# Nanobody substitutions against a Bacillales phosphotyrosine phosphatase domain protein

The target was a phosphotyrosine protein phosphatase I domain-containing protein from Bacillales. The nanobody's site on it spanned two helical stretches and an adjoining loop.

Target sequence: MKILFVCTDNFTRSVIAEFCMKKYLKITNNNSVRVASSGIRANSDISKYSSIHFEIMEELDIDTSDFKRTQFDETFFEEFNVIIGMSELHKDYIKQHYNRDIFLFNEVLDGQKTPVNISSPDSDDFLEQMNQLVRYIENSVPNLLKNLEKVEYSLSTKTVNRSSSLK

Starting nanobody: QWQLVESGGGLVQAGGSLRLSCTASGFTGDIRTMAWYRQTAGNEREWVAFIFRGGDILYAKSVKGRFTISRDNAKNTVYLQMNSLKPEDTAVYYCATRVREGGRKSKKHWGQGTPVTVSS

Predicted structure:
């Protein structure tokens, strides 16, 4: 199974999801799953986002040394079996530009279409909120993967990610 | 040969204060995060406070408002000022530092621990 997490800039949310999953796969000795991340506007989004989440992940023994900011590309529909958007903005962009449907992170996790939100760097409690975000994603990864295995066994459709045949 | 040397532990009455210190020496890499952890018998080590290289600080919910972490970069020393101590704060306190030895790779290093006992 090849999983792609997608956000806007490929700097924060999708990166946290990629590397939290990579750590989980490593500690559970899972060699059958590959994970990456990308951004729908990674090449054109010039943001002032803090890099503090990399330090937080480092303290949680999450190795981010392979991080490469990656622009989402149409060829990824062929490369990845499962593509996960972090919010409806990412899902809607993919539908509008490529006529493809993708699932949301929280939709796979608990059936809710809620976004994985990110705070403004200017917010008063940004550091605490970023720490909570990293921990939320890290704690969600075991159940997310379990549920993704079920999605991979779902009946394949022409507009669904390249998941396995149902049954 | 690297060393992490903790000091300042001991026995204190509830409501009292202690100041822990930890000095890092002999590391050949870049010292990044310095932290305090604690461990009670039969449990995993839990984080208490982080101070990042840039000066940003995170506290565990159980100690926020009572404990203060600080660092002296010139001496490679991290401090934990512990005020309003409770019996629940009784643990072995461990200094930890993360050192980058090349590229973006880093390893966490542990001190030997300093016991803190808070009597009721």

Nothing was measured in a lab: every structure was predicted, and each effect was judged by how the modelled interface scored. Numbering runs sequentially along each chain and follows no antibody scheme. Each trial was built on the best design so far, the incumbent, and compared with it.

## Trial 1: T33Y

Thr33, in the binder's CDR1, lay against target Glu59 and hydrogen-bonded to it. With tyrosine there, predicted binding was greatly reduced. The model could not place the variant reliably; the ring was probably too large for the space threonine occupied.

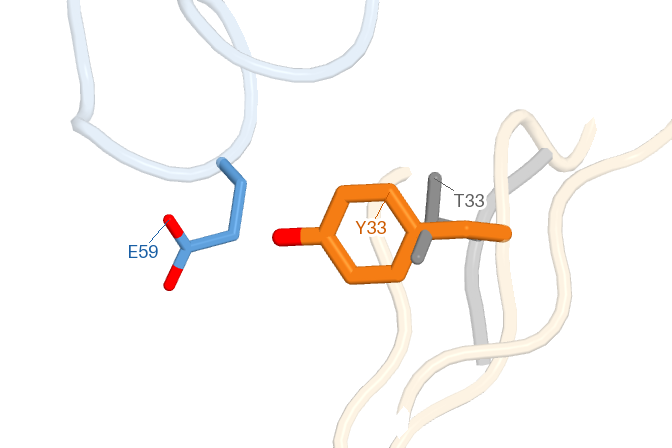
T33Y beside target Glu59, with the old side chain gray, the new one orange and the target blue. Here and below, any dashes link polar atoms that lie close in one sampled model; the text follows the consensus of the predictions, so the two can differ.

## Trial 2: R98K

Arg98 in CDR3 formed salt bridges with target Glu59 and Asp61 and hydrogen-bonded to the backbone of Glu58. The lysine variant scored below the incumbent. Its pose was uncertain, but since lysine kept the charge, side-chain shape or hydrogen-bonding geometry likely mattered here.

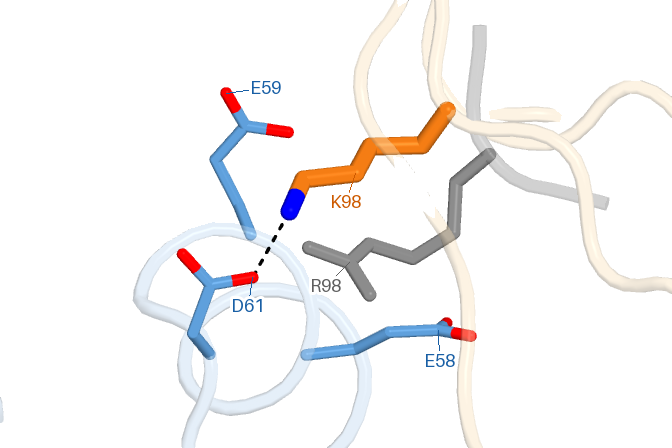
R98K with target Glu58, Glu59 and Asp61.

## Trial 3: R104T

Arg104, also in CDR3, had no consistent contact with the target. Threonine left predicted binding essentially unchanged and was not kept. It only grazed target Ser65, as might be expected at the edge of an interface.

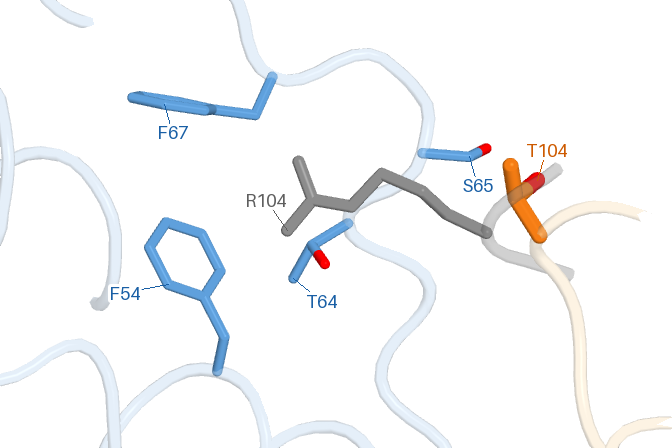
R104T with target Phe54, Thr64, Ser65 and Phe67.

## Trial 4: F50Y

Phe50 in CDR2 rested against target Glu59. Computed binding went up with tyrosine, and F50Y was carried forward. Tyr50 hydrogen-bonded to target Arg135, which binder Trp47 now also touched, while binder Lys108 lost its salt bridge to target Asp61. The added hydroxyl probably suited these charged surroundings better than a bare ring.

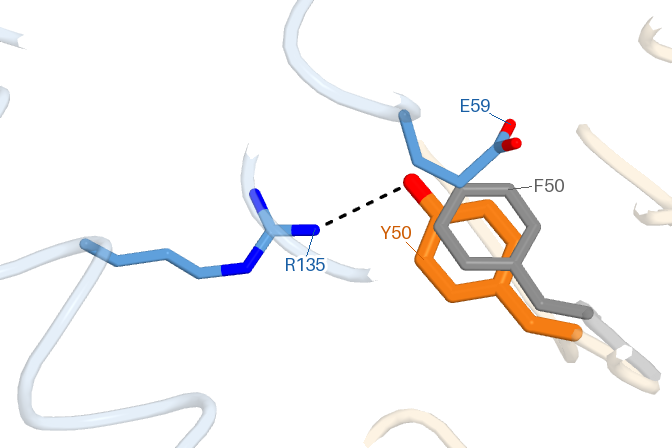
F50Y with target Glu59 and Arg135.

## Trial 5: R53N+R104L

In the incumbent, Arg53 of CDR2 brushed target Glu55, and Arg104 of CDR3 brushed target Ser65. The double substitution scored about level and was set aside. Asn53 made a backbone hydrogen bond to Glu55, binder Phe52 reached target Ile56, and Leu104 found no lasting partner. Neither arginine appeared to have contributed much.

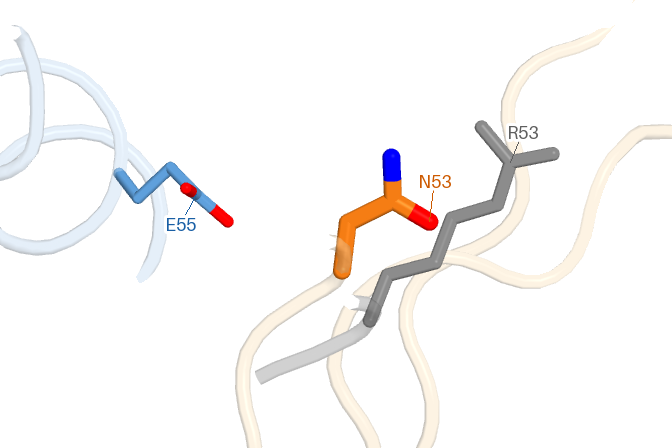
R53N beside target Glu55.

## Trial 6: S106M

Ser106 in CDR3 hydrogen-bonded to target Glu58. Methionine sent computed binding sharply down. No dependable pose emerged, but the longer, nonpolar side chain lacked the hydroxyl and may have crowded the glutamate.

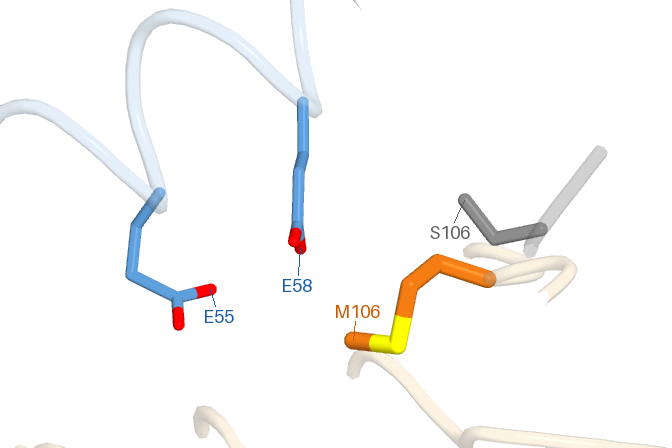
S106M with target Glu55 and Glu58.

## Trial 7: L58E+R98T

The binder's Leu58, in CDR2, sat against target Leu127, Glu128 and Asn131, while its Arg98 engaged target Glu58, Glu59 and Asp61. This pair scored far below the incumbent, and the model settled on no clear pose. A carboxylate near Glu128 was plausibly repelled, though its effect could not be separated from that of Thr98.

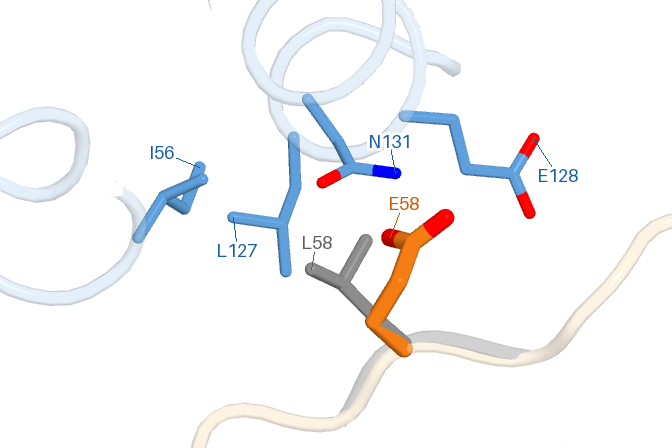
L58E laid onto the earlier design's pose, with target Ile56, Leu127, Glu128 and Asn131.

## Trial 8: I57N

Ile57 in CDR2 made only glancing contact with target Leu127. Asparagine reduced predicted binding. The glancing contact remained; elsewhere, binder Thr33 lost its hydrogen bond to target Glu59 and binder Lys108 gained a salt bridge to it. These contacts did not clearly explain the drop.

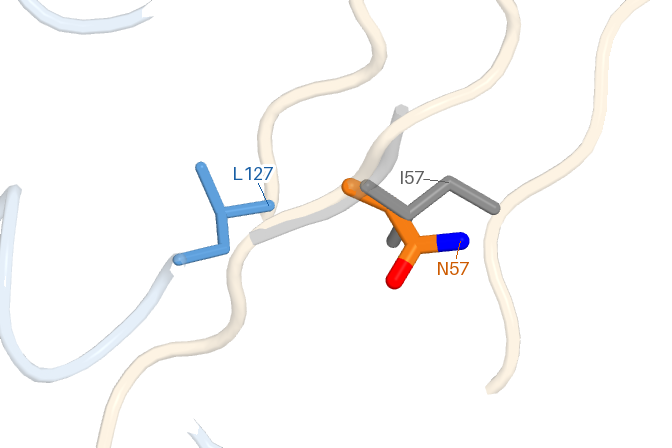
I57N beside target Leu127.

## Trial 9: F52T

Phe52 in CDR2 lay across target Ile52 and Glu55. Computed binding fell steeply with threonine, and the complex could not be modelled with confidence. A small polar side chain probably could not cover the helix surface as the ring had.

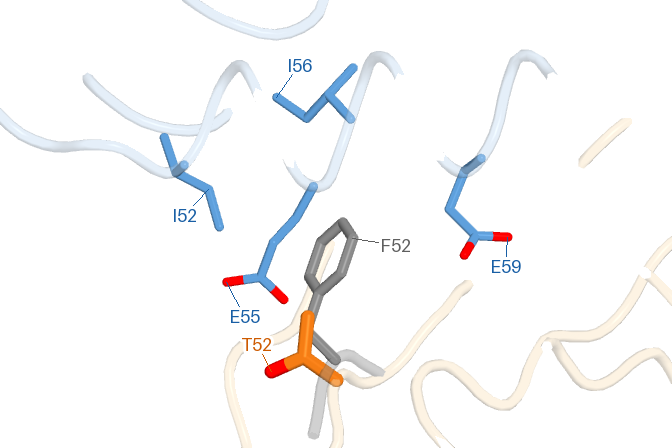
F52T laid onto the earlier design's pose, with target Ile52, Glu55, Ile56 and Glu59.

## Trial 10: L58Y+R98Y

Tyrosines replaced binder Leu58, which touched target Leu127, Glu128 and Asn131, and binder Arg98, which bridged to target Glu59 and Asp61. The combination was expected to reduce affinity greatly. There was no trustworthy pose to inspect. Either ring might have been too bulky, and the trial did not isolate them.

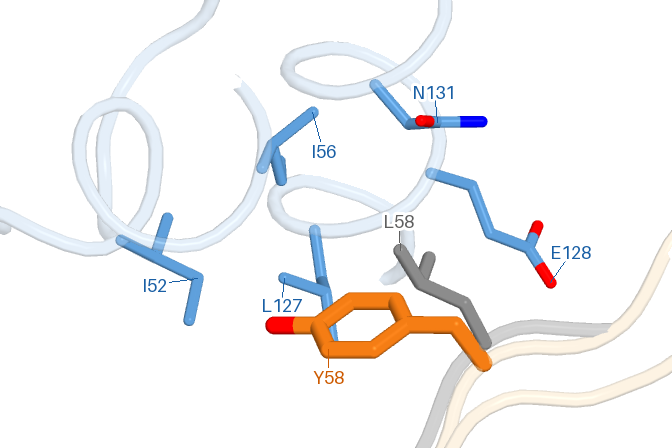
L58Y laid onto the earlier design's pose, with target Ile52, Ile56, Leu127, Glu128 and Asn131.

## Trial 11: R53P+R98N

Binder Arg53 only skimmed target Glu55, whereas binder Arg98 held the backbone of target Glu58 and the carboxylates of Glu59 and Asp61. Predicted binding was improved, and both substitutions joined the incumbent.

Asn98 kept the hydrogen bond to the Glu58 backbone and made one to Asp61, while Pro53 stayed in light contact with Glu55. Elsewhere, binder Arg32 settled against target Glu58, binder Phe52 reached target Ile56, and framework Tyr37 gained a hydrogen bond to Glu59 as Thr33 lost its own. Position 98 evidently did not need a charge in this setting. A compact amide may have allowed a closer fit, or proline may have stiffened CDR2, but neither could be credited alone.

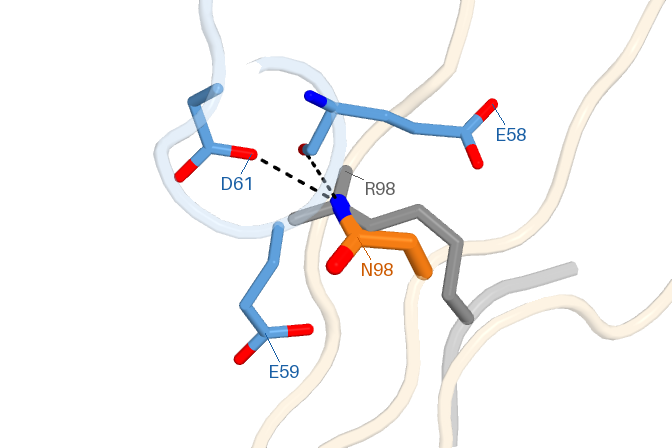
R98N with target Glu58, Glu59 and Asp61.

## Trial 12: F52G

The binder's Phe52 now covered target Ile52, Glu55 and Ile56. Glycine scored far below it and left the pose unresolved. As with threonine, lost hydrophobic contact was the likely cause, perhaps compounded by a looser loop.

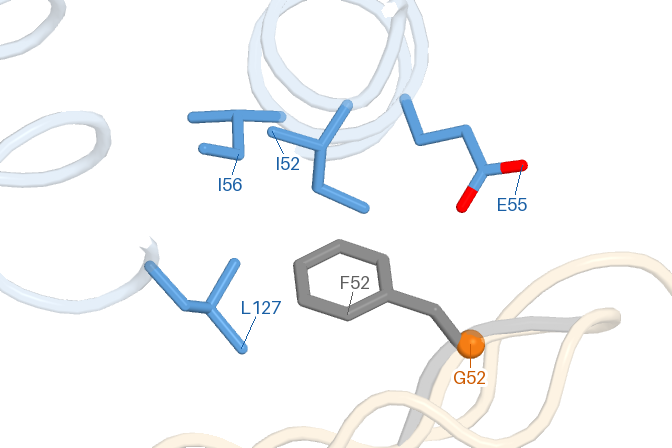
F52G laid onto the earlier design's pose, with target Ile52, Glu55, Ile56 and Leu127.

## Trial 13: Y50R

Binder Tyr50 leaned on target Glu59 and hydrogen-bonded to target Arg135. Arginine was expected to enhance affinity, and this variant became the incumbent. Arg50 stayed against Glu59, formed a salt bridge with it and hydrogen-bonded to target Asn131, although binder Trp47 lost contact with Arg135. From phenylalanine to tyrosine to arginine, the position seemed to reward polar interactions, particularly pairing with the glutamate's charge.

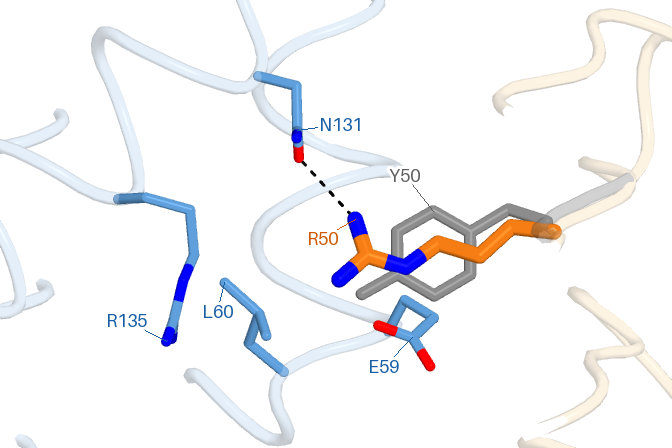
Y50R with target Glu59, Leu60, Asn131 and Arg135.

## Trial 14: T33D

Binder Thr33 still touched target Glu59, though without its hydrogen bond. With aspartate, computed binding went down by a wide margin. The nanobody took a different pose, with Asp33 against target Ser65. Repulsion from Glu59 probably disfavored the original arrangement.

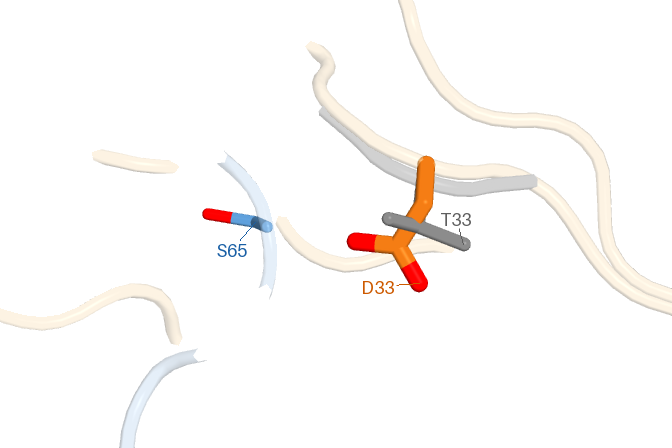
T33D near target Ser65, with the old binder laid onto the new pose.

## Trial 15: S106D

Binder Ser106 was nestled against target Glu58. Aspartate strongly reduced predicted binding. Asp106 still touched Glu58 and made a backbone hydrogen bond to it, but its charge sat close to both Glu58 and target Glu55. Binder Arg32 lost its contact and salt bridge with Glu58, and binder Asn98 its hydrogen bond to target Asp61. Repulsion apparently outweighed the gains, a salt bridge from binder Arg100 to Glu55 and contact between binder Tyr37 and target Glu59.

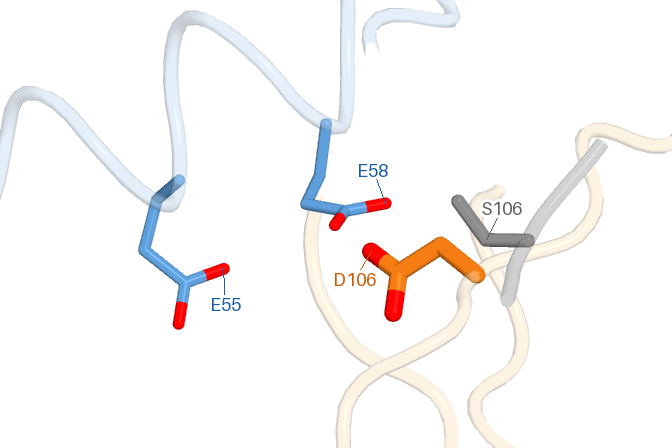
S106D with target Glu55 and Glu58.

## Trial 16: K105R+K108R

In CDR3, Lys105 touched target Asp63, while Lys108 had a salt bridge to target Glu59 and backbone-mediated hydrogen bonds with Glu59 and Asp61. The arginine pair scored far below the incumbent.

Arg108 kept the lysine's interactions. Arg105 gained a salt bridge to Asp63 but came near the like charge of target Lys26, and binder Asn98 lost its hydrogen bond to Asp61. Those costs may have contributed, but they did not fully explain so large a drop or show which substitution caused it.

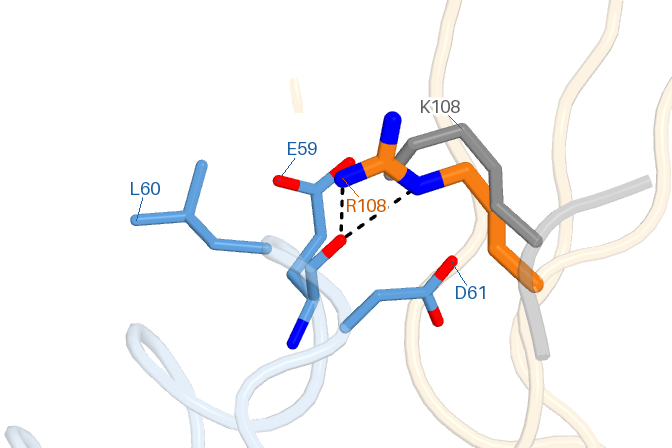
K108R with target Glu59, Leu60 and Asp61.

## Trial 17: T33S+P53R

Binder Thr33 and Pro53 rested on target Glu59 and Glu55, respectively. Computed binding went far down when both were replaced, and no reliable pose was found. Losing threonine's methyl group, proline's rigidity or both could have been responsible. Arg53 had been compatible with binding in earlier models, though those had different residues at position 98.

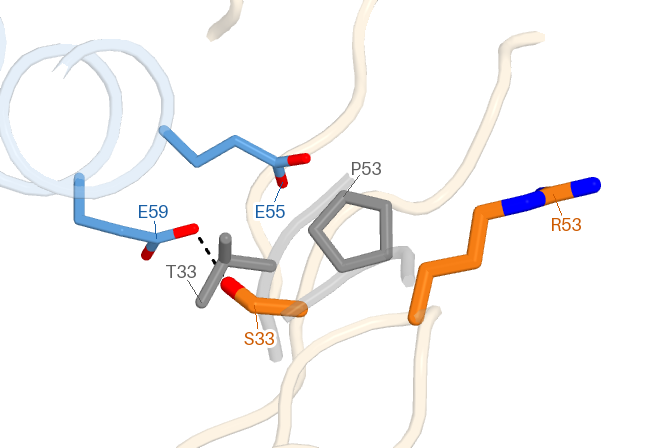
T33S+P53R with target Glu55 and Glu59.

## Trial 18: F52D+D56E

In CDR2, Phe52 covered target Ile52, Glu55 and Ile56, and Asp56 touched target Ile52 and Leu127. Predicted binding was much reduced by the pair, and the binder's placement became uncertain. Trading the ring for a carboxylate near Glu55 was the likelier cause, given the other Phe52 variants, but D56E was never tested alone.

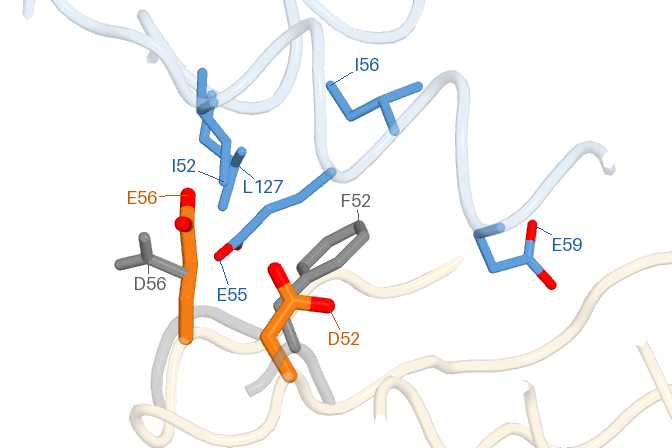
F52D+D56E laid onto the earlier design's pose, with target Ile52, Glu55, Ile56, Glu59 and Leu127.

## The final design: F50R+R53P+R98N

The best design was the incumbent from trial 13, which scored far above the starting nanobody and had a confidently predicted interface.

Final sequence: QWQLVESGGGLVQAGGSLRLSCTASGFTGDIRTMAWYRQTAGNEREWVARIFPGGDILYAKSVKGRFTISRDNAKNTVYLQMNSLKPEDTAVYYCATNVREGGRKSKKHWGQGTPVTVSS

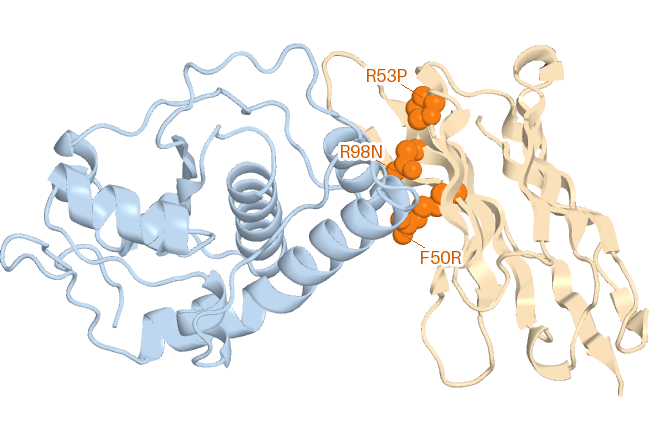
The whole final complex, with the target pale blue, the binder pale orange and the F50R+R53P+R98N side chains as orange spheres.

## What this target wants from a binder

The predictions favored positive charges and hydrogen-bond donors around the target's acidic Glu58, Glu59 and Asp61. Binder Arg32 and Arg100 paired with Glu58, Arg50 and Lys108 paired with Glu59, and Tyr37 and Asn98 supplied hydrogen bonds. Arginine was the best residue tried at binder position 50. Charge alone was a poor guide, however: R98K and K105R+K108R preserved it and scored lower, while neutral Asn98 scored higher together with Pro53.

They also favored hydrophobic cover from CDR2, above all an aromatic Phe52 over target Ile52 and Ile56. Binder Leu58 against target Leu127 looked worth keeping too, although it was only ever changed alongside position 98, and binder Ile57 was preferred to asparagine.

At binder positions 33 and 106, the predictions favored the small, neutral side chains of threonine and serine, respectively. The clearest things to avoid were added bulk or negative charge at those two positions, and loss of the Phe52 ring.